The target is an antibiotic biosynthesis monooxygenase from a Porticoccaceae bacterium: MSDAVHWTLEVSVNDGQLSTFKDLLNEMVSSTRSEYDTLIYEWYFNEDESICIINERYRDSRAAMMHLQAFGSFAERFMAAVTPTSFIVLGNPSTEVRDGLSGLNPRYLKLESGFSR

The starting binder is a 93-residue minibinder: RRRRRRFRRRIEQLADLLARLLAFLEYYAEENGDDDDDENGGNGNGREEAEELEEKLEAILEALLEEADDEDDEKRIRFFIKFVRFLFRLYRQ

Predicted complex (target, then binder):
Amino acid sequence: MSDAVHWTLEVSVNDGQLSTFKDLLNEMVSSTRSEYDTLIYEWYFNEDESICIINERYRDSRAAMMHLQAFGSFAERFMAAVTPTSFIVLGNPSTEVRDGLSGLNPRYLKLESGFSR
Amino acid sequence: RRRRRRFRRRIEQLADLLARLLAFLEYYAEENGDDDDDENGGNGNGREEAEELEEKLEAILEALLEEADDEDDEKRIRFFIKFVRFLFRLYRQ
Repeated sequence: MSDAVHWTLEVSVNDGQLSTFKDLLNEMVSSTRSEYDTLIYEWYFNEDESICIINERYRDSRAAMMHLQAFGSFAERFMAAVTPTSFIVLGNPSTEVRDGLSGLNPRYLKLESGFSR
Repeated sequence: RRRRRRFRRRIEQLADLLARLLAFLEYYAEENGDDDDDENGGNGNGREEAEELEEKLEAILEALLEEADDEDDEKRIRFFIKFVRFLFRLYRQ
């Protein structure tokens, strides 16, 4: 029913990389703002800024694919700045989206009930 | 420390090549240059140039994986191996 794809990536900030990571995330947010079908793109830090959670929602698998392609320009800088610690993907993403996410070893959960506006 | 600094430089070289590949593939997709005049290894063929970049990227990634000396670096390189293959699959469709 819902075609939406939603995921939450938790990362730890690598030693000495916080300032670089903040510059990078601002670039990524600016770039992603032009993606009309990216519905949620939110970055959260804990109090000492050692952990970041990135909350992302895409209208459908096509929207997710477009974001993954755009992420390519940031991927090395992102992976140099942080270490992924948890990756959860919600919805029913297409085979192609699953392929693009596979390197982060996601856990996949399907929607049972609920809604978003 | 010196080994870690050298490994980071190689990762940055990978990033430079990846950025060049993405720009190259985007340029050829926009040009839609399908007037290829030599299918057997000529110049100006975007598919052949993309295949050469893919081979270089895979060779660098294999070398980096062999040189990795801790688990976090190995995981990072394995992510790039999968992600680069995903990107090439997108452009081939």

The site is largely helical. It takes in the target's stretch from Met65 to Ala80, the strand around Thr83, and the segment from Glu96 to Leu104. The binder meets it with helices 1 and 3. Helix 1 brings Ile11, Ala15 and Leu22, while helix 3 presents Phe79, Phe80, Phe83, Phe86 and Leu90 alongside the basic Arg76, Lys82 and Arg89. All structures and binding outcomes here come from calculation, not from experiment.

The first design combines Ile11Ala and Arg89Phe, and it scores far below the starting binder. No reliable complex is predicted. Originally, Ile11 rests against the target's Glu76, and Arg89 forms a salt bridge with the target's Asp99. Alanine shortens the former side chain and phenylalanine cannot supply the charge of the latter, so either could be responsible.

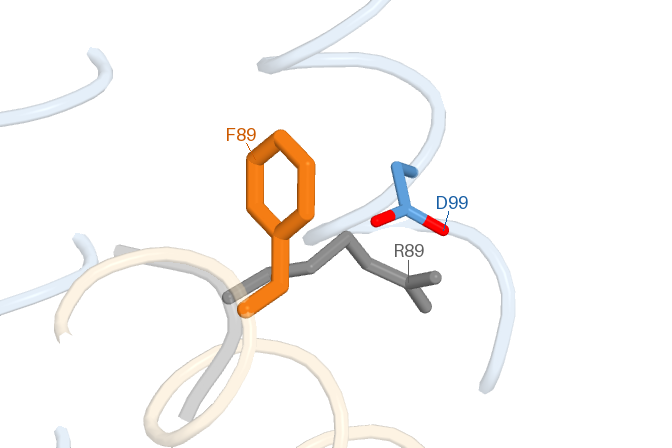
Arg89Phe near the target's Asp99, laid onto the earlier pose, with the old side chain gray, the new one orange and target residues blue. Only one of the repeated predictions is pictured each time, with dashes for its possible hydrogen bonds; the discussion ignores those that don't recur across predictions.

Phe79Leu with Phe83Tyr is also computed to be very unfavorable, and leaves the binding position uncertain. The binder's Phe79 lies against the target's Met79, Gly103 and Leu104, and Phe83 covers the target's Phe71, Gly72 and Ala75. Glycine and alanine leave shallow surfaces that suit flat rings. Leucine may cover too little, or tyrosine's hydroxyl may find no partner.

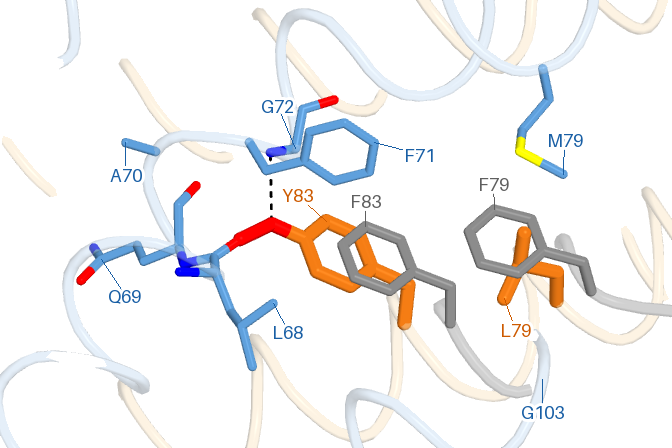
Phe83Tyr and Phe79Leu with target residues including Phe71, Gly72, Met79 and Gly103.

Arg76Gln, made alone, gives a much lower predicted affinity and no dependable pose. The binder's Arg76 lies along the target's Met79 and hydrogen bonds to its backbone. Glutamine can also donate hydrogen bonds, but it is shorter and neutral, which suggests that reach or positive charge matters here.

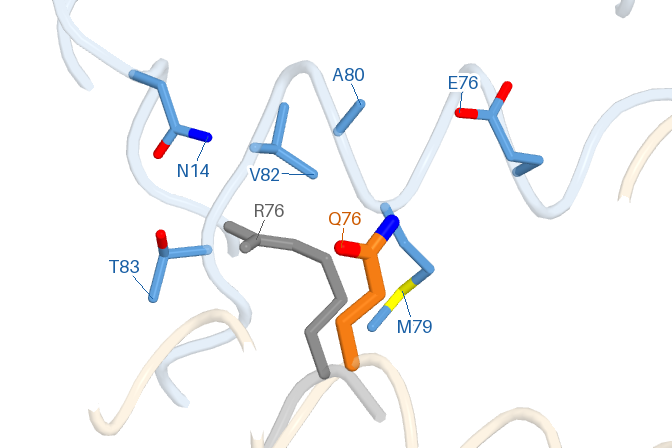
Arg76Gln with the target's Glu76, Met79 and Ala80 among its neighbors.

The pair Lys82Asn and Phe86Tyr is strongly disfavored by the calculation, which cannot place the binder with confidence. Lys82 touches the target's Gly103, while Phe86 sits among the target's Met65, Leu68, Asp99 and Gly100. A hydroxyl could be awkward beside the nonpolar methionine and leucine, but shortening the lysine may also contribute.

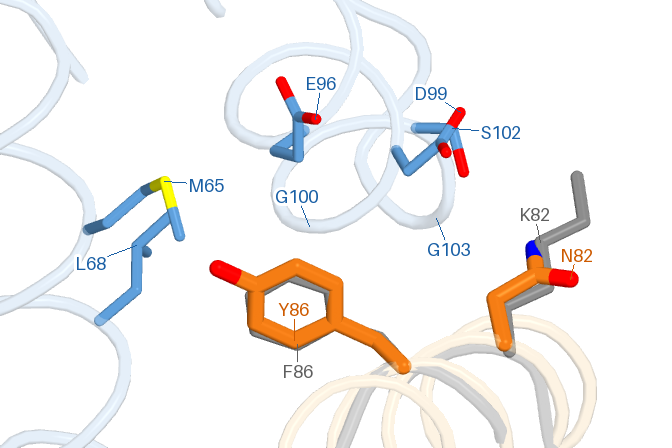
Phe86Tyr and Lys82Asn near the target's Met65, Leu68, Asp99 and Gly103.

Asp72Gln is expected to help, and it is carried forward into the new best design so far. The binder's Asp72, in helix 3, has no stable contact, whereas the longer, neutral glutamine reaches the target's Thr83. This extension onto the strand may explain the gain. Arg76 loses its backbone hydrogen bond while still touching the target's Met79, so that bond appears dispensable.

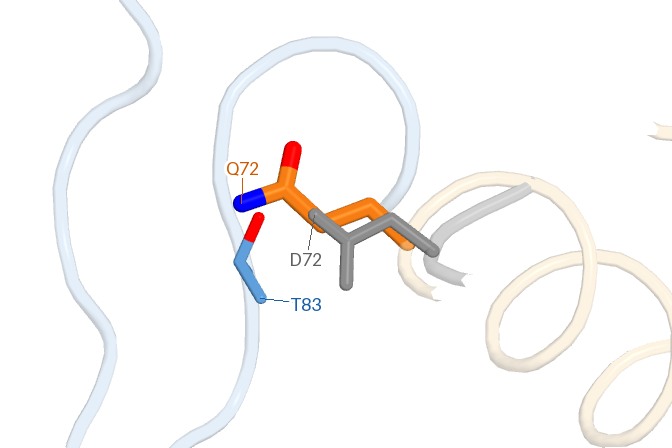
Asp72Gln beside the target's Thr83.

On this new background, Arg89Ile lowers predicted affinity sharply, and no credible complex emerges. Isoleucine is short, branched and uncharged, so it cannot pair with the target's Asp99. With no second mutation involved, the result points to the value of the salt bridge, whose loss could also account for the first design.

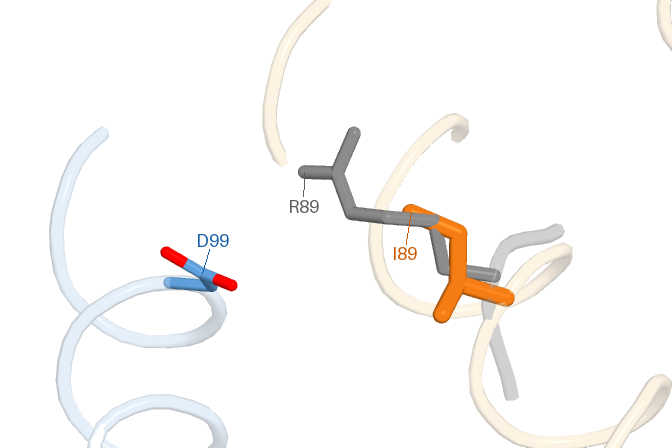
Arg89Ile near the target's Asp99.

Phe80Leu scores below the best design so far. Leucine keeps the ring's contacts with the target's Ala75 and Glu76 but no longer reaches Met79. Elsewhere, the binder's Leu22, Phe79 and Phe83 gain contacts while Ala15 and Lys82 lose some. The smaller side chain seems to let the interface shift without making up for the missing bulk.

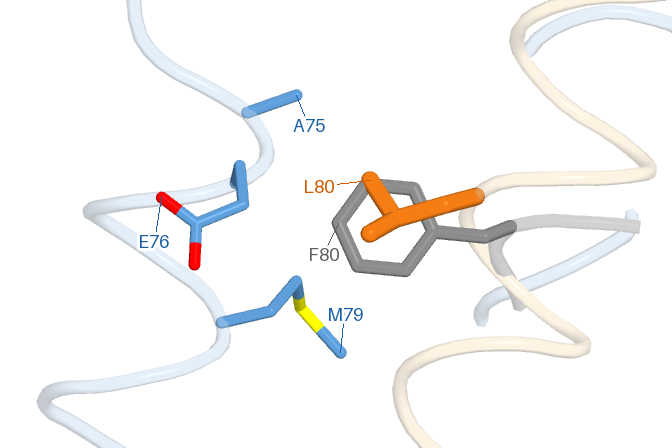
Phe80Leu with the target's Ala75, Glu76 and Met79.

Together, Arg76Phe and Phe86Ser are expected to hurt badly, and the binder has no well-defined position. Serine is too small to fill the space Phe86 occupies by the target's Met65 and Leu68, and phenylalanine replaces the flexible, charged side chain beside the target's Met79. Their effects cannot be separated.

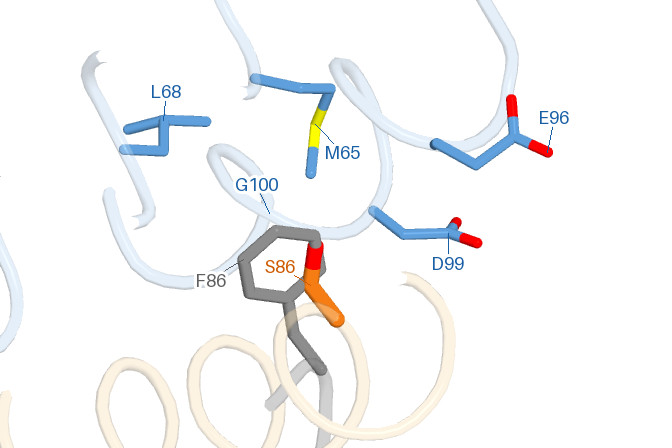
Phe86Ser with the target's Met65, Leu68, Glu96, Asp99 and Gly100.

Asn45Glu leaves predicted affinity essentially unchanged and is not retained. This position lies in a binder loop, and neither residue makes lasting contact with the target, so the added charge probably has little to act on.

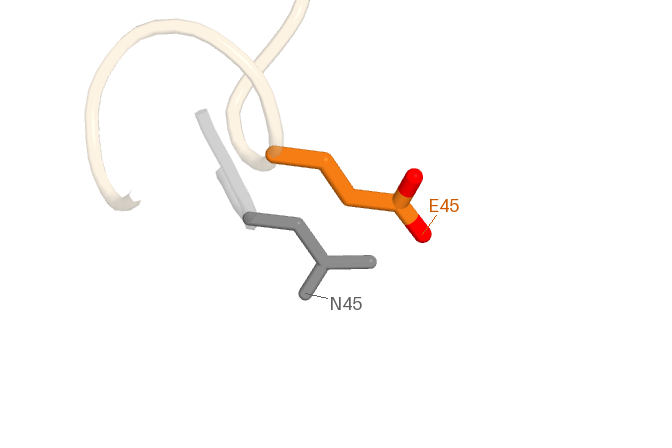
Asn45Glu, with no target residue close enough to be drawn.

Ile11Val with Phe80Trp scores about level with the best design so far, which stays in place. Ile11 by now only grazes the target's Glu76, and valine makes no steady contact. Tryptophan touches the target's Ala75, Glu76 and Met79, just as phenylalanine does. Among several nearby shifts, Arg76 regains its backbone hydrogen bond but loses its packing against the target's Met79. A larger ring at position 80 appears to be tolerated, with no evident benefit in this pairing.

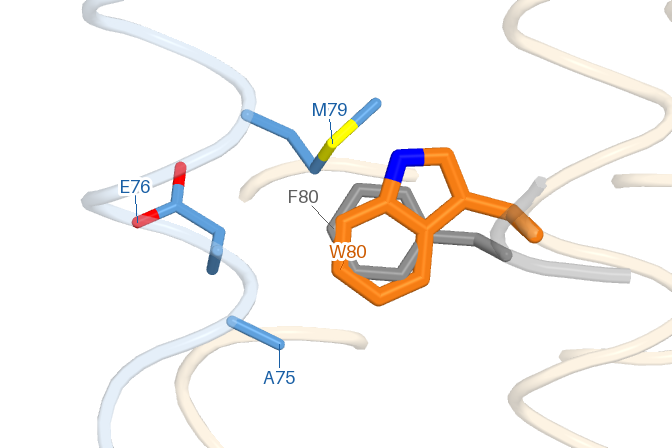
Phe80Trp with the target's Ala75, Glu76 and Met79.

For Arg76Glu with Phe79Leu, predicted affinity is far lower and no trustworthy pose is found. Both original residues touch the target's Met79, so the design disturbs that patch twice, reversing a charge and removing a ring. Since even glutamine is disfavored at position 76, glutamate could be enough to explain the drop.

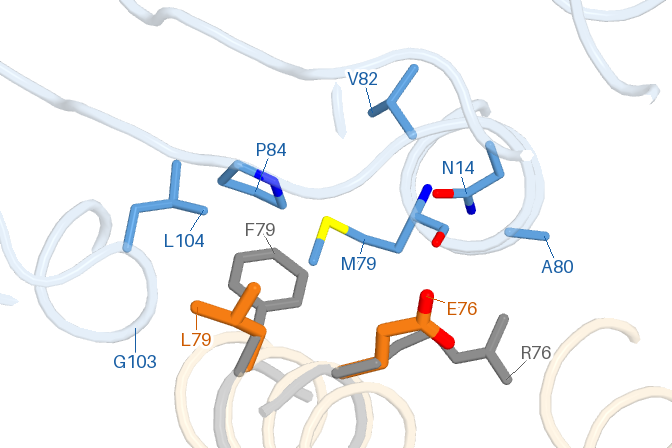
Phe79Leu and Arg76Glu, laid onto the earlier pose, near the target's Met79, Gly103 and Leu104.

Leu22Ile combined with Phe86Tyr scores far below the best design so far. Here there is a modelled complex to inspect. Isoleucine still meets the target's Gly72 but loses Ser73. Tyrosine keeps the target's Leu68, Asp99 and Gly100 but loses Met65, as does the binder's Leu90. The hydroxyl may loosen this hydrophobic end of the interface, though branching at position 22 could share the blame.

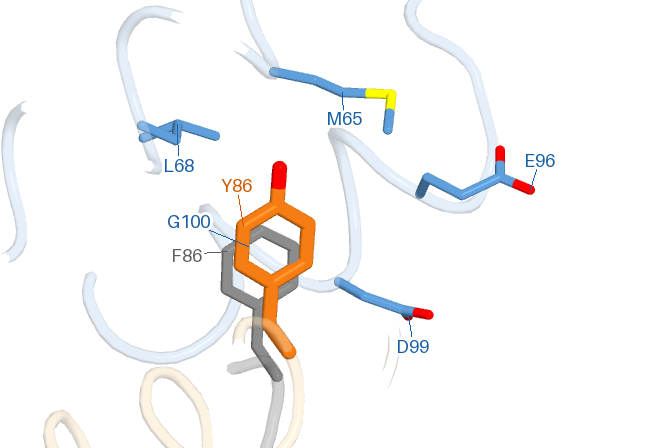
Phe86Tyr with the target's Met65, Leu68, Glu96, Asp99 and Gly100.

The calculation strongly disfavors Leu25Thr with Phe83Met and settles on no convincing complex. Leu25 only brushes the target's Gln69, whereas Phe83 lies on the target's Phe71 and Gly72. Methionine is hydrophobic but lacks a flat face for that surface. Threonine, being polar and β-branched, might also unsettle helix 1.

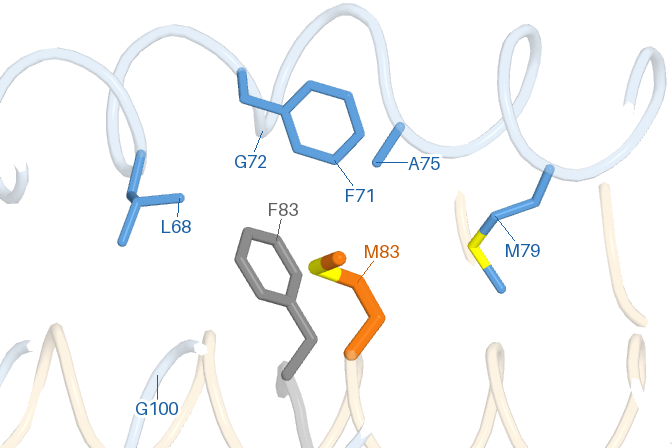
Phe83Met with target residues including Phe71, Gly72 and Ala75.

Leu18Tyr with Asp69Glu is computed to be favorable, and both mutations pass into the best design so far. Leu18 scarcely reaches the target's Gly72 and Ala75, but tyrosine rests against Gly72 and hydrogen bonds to its backbone. The binder's Lys75 also gains a hydrogen bond to the backbone of the target's Pro84, Gln72 reaches the target's Asn14, and Leu90 meets the target's Gln69, while Ala15 loses its contact. Loop position 69 of the binder has no stable contact before or after, making tyrosine the likelier contributor, though it is not tested alone.

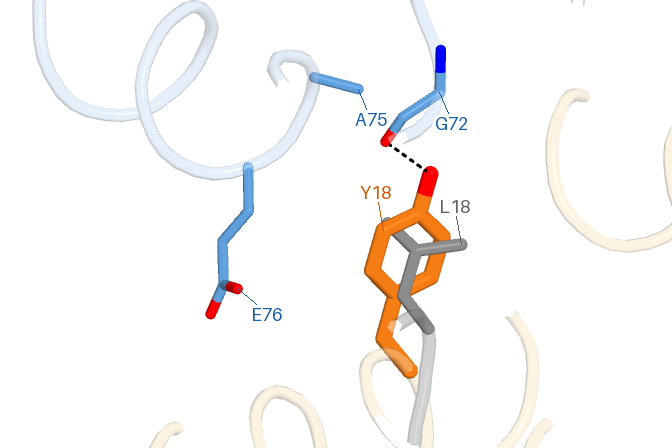
Leu18Tyr with the target's Gly72, Ala75 and Glu76.

Arg76Ala with Phe86Tyr is expected to hurt severely, leaving no reliable pose. Alanine removes most of the side chain that lies against the target's Met79, and tyrosine again brings a hydroxyl toward the target's Met65 and Leu68. Every design containing Tyr86 scores poorly, but each carries another mutation, so the evidence against it is circumstantial.

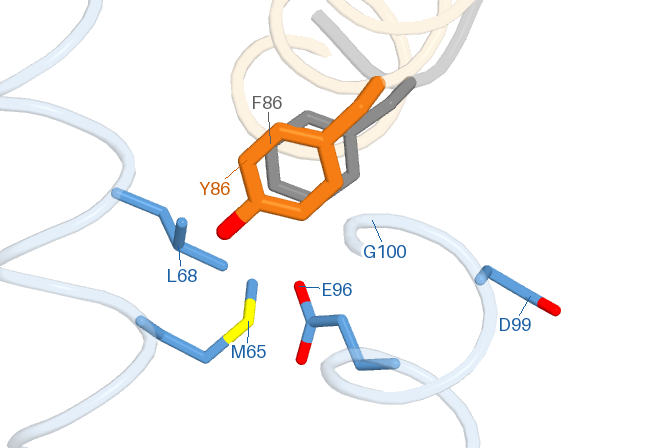
Phe86Tyr among the target's Met65, Leu68, Asp99 and Gly100.

With Glu12Arg and Lys82His, predicted affinity is higher, and this becomes the best design so far. Histidine preserves lysine's contacts with the target's Ser102 and Gly103 and adds a hydrogen bond to Ser102. The binder's Phe79 also reaches the target's Phe71. A compact polar ring plausibly suits these small residues. Position 12 makes no steady contact, but its charge reversal could still act at a distance on this acidic target.

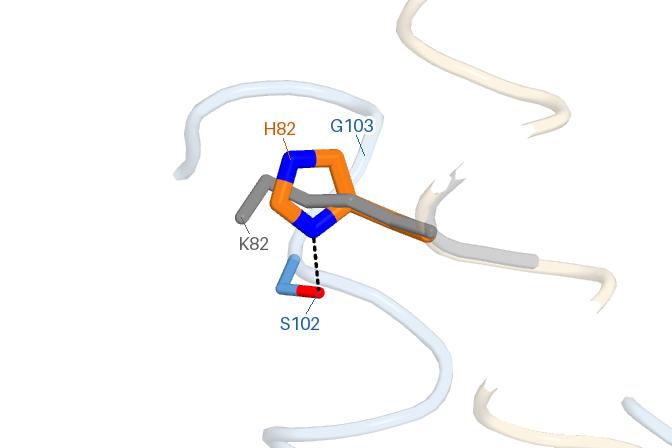
Lys82His with the target's Ser102 and Gly103.

Ile81Val is computed to be highly unfavorable. Neither residue makes stable contact with the target, so direct contacts do not explain the result. The binder's Phe83 gains the target's Ala75, while Lys75 loses its hydrogen bond to the target's Pro84. Ile81 may support helix 3 within the binder's own fold, where even one methylene group could matter.

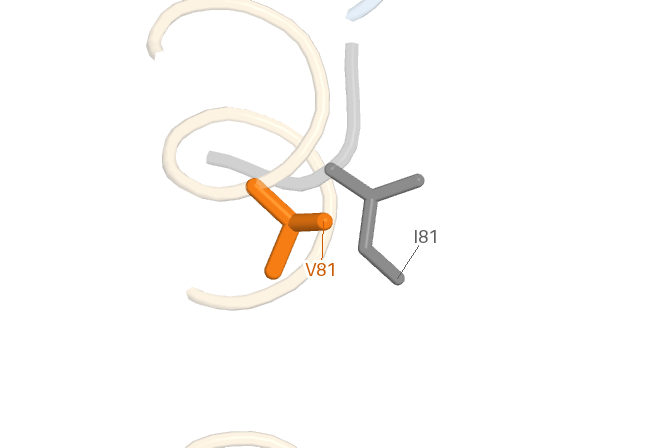
Ile81Val, with no target residue near enough to be shown.

Tyr18Leu with Phe80Leu scores far below the best design so far. Leu18 gives up the hydrogen bond to the target's Gly72, and Leu80 again falls short of the target's Met79. Lys75 loses its backbone hydrogen bond too. New contacts from the binder's Ile11, Leu22 and Gln72 evidently do not compensate. The drop exceeds that for Phe80Leu alone, which is consistent with a useful Tyr18, although the backgrounds differ.

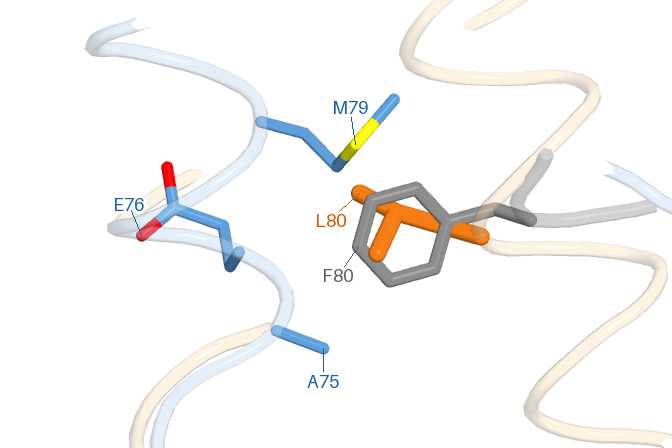
Phe80Leu beside the target's Ala75, Glu76 and Met79.

The best design overall carries Glu12Arg, Leu18Tyr, Asp69Glu, Asp72Gln and Lys82His. It scores far above the starting binder, and its interface is predicted with confidence.

Its sequence is: RRRRRRFRRRIRQLADLYARLLAFLEYYAEENGDDDDDENGGNGNGREEAEELEEKLEAILEALLEEAEDEQDEKRIRFFIHFVRFLFRLYRQ

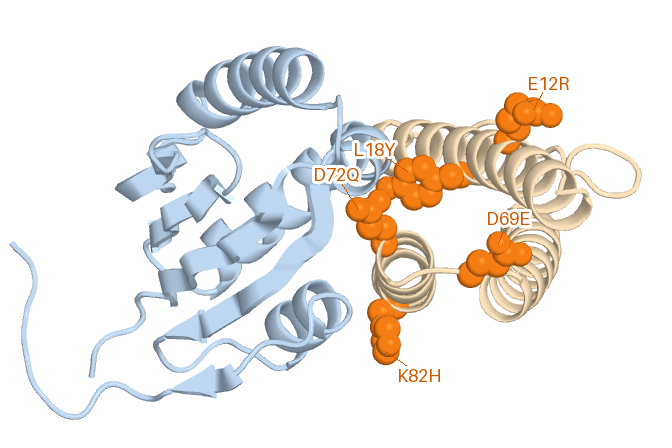
The final complex, with the target pale blue, the binder pale orange and the side chains that differ from the start as orange spheres.

Against this target, the predictions favor an aromatic face on the binder's helix 3. Phe79 and Phe80 flank the target's Met79, Phe83 covers the target's Phe71 and Gly72, and Phe86 joins Leu90 at the target's Met65. Position 80 appears to need a large ring. The case for phenylalanine at 79, 83 and 86 rests on paired mutations and is less certain. Arginine is favored at both ends of this face, at 76 against the target's Met79 and Ala80, and at 89 opposite the target's Asp99.

The computed gains come around the rim, with side chains able to reach nearby target atoms: Gln72 to the target's Thr83 and, probably, Tyr18 to the backbone of the target's Gly72 and His82 to the target's Ser102. Lys75 adds a hydrogen bond to the target's Pro84 backbone. The predictions argue against replacing either arginine, shrinking the central rings or adding hydroxyls to them, and trimming Ile81 even though it makes no steady contact with the target.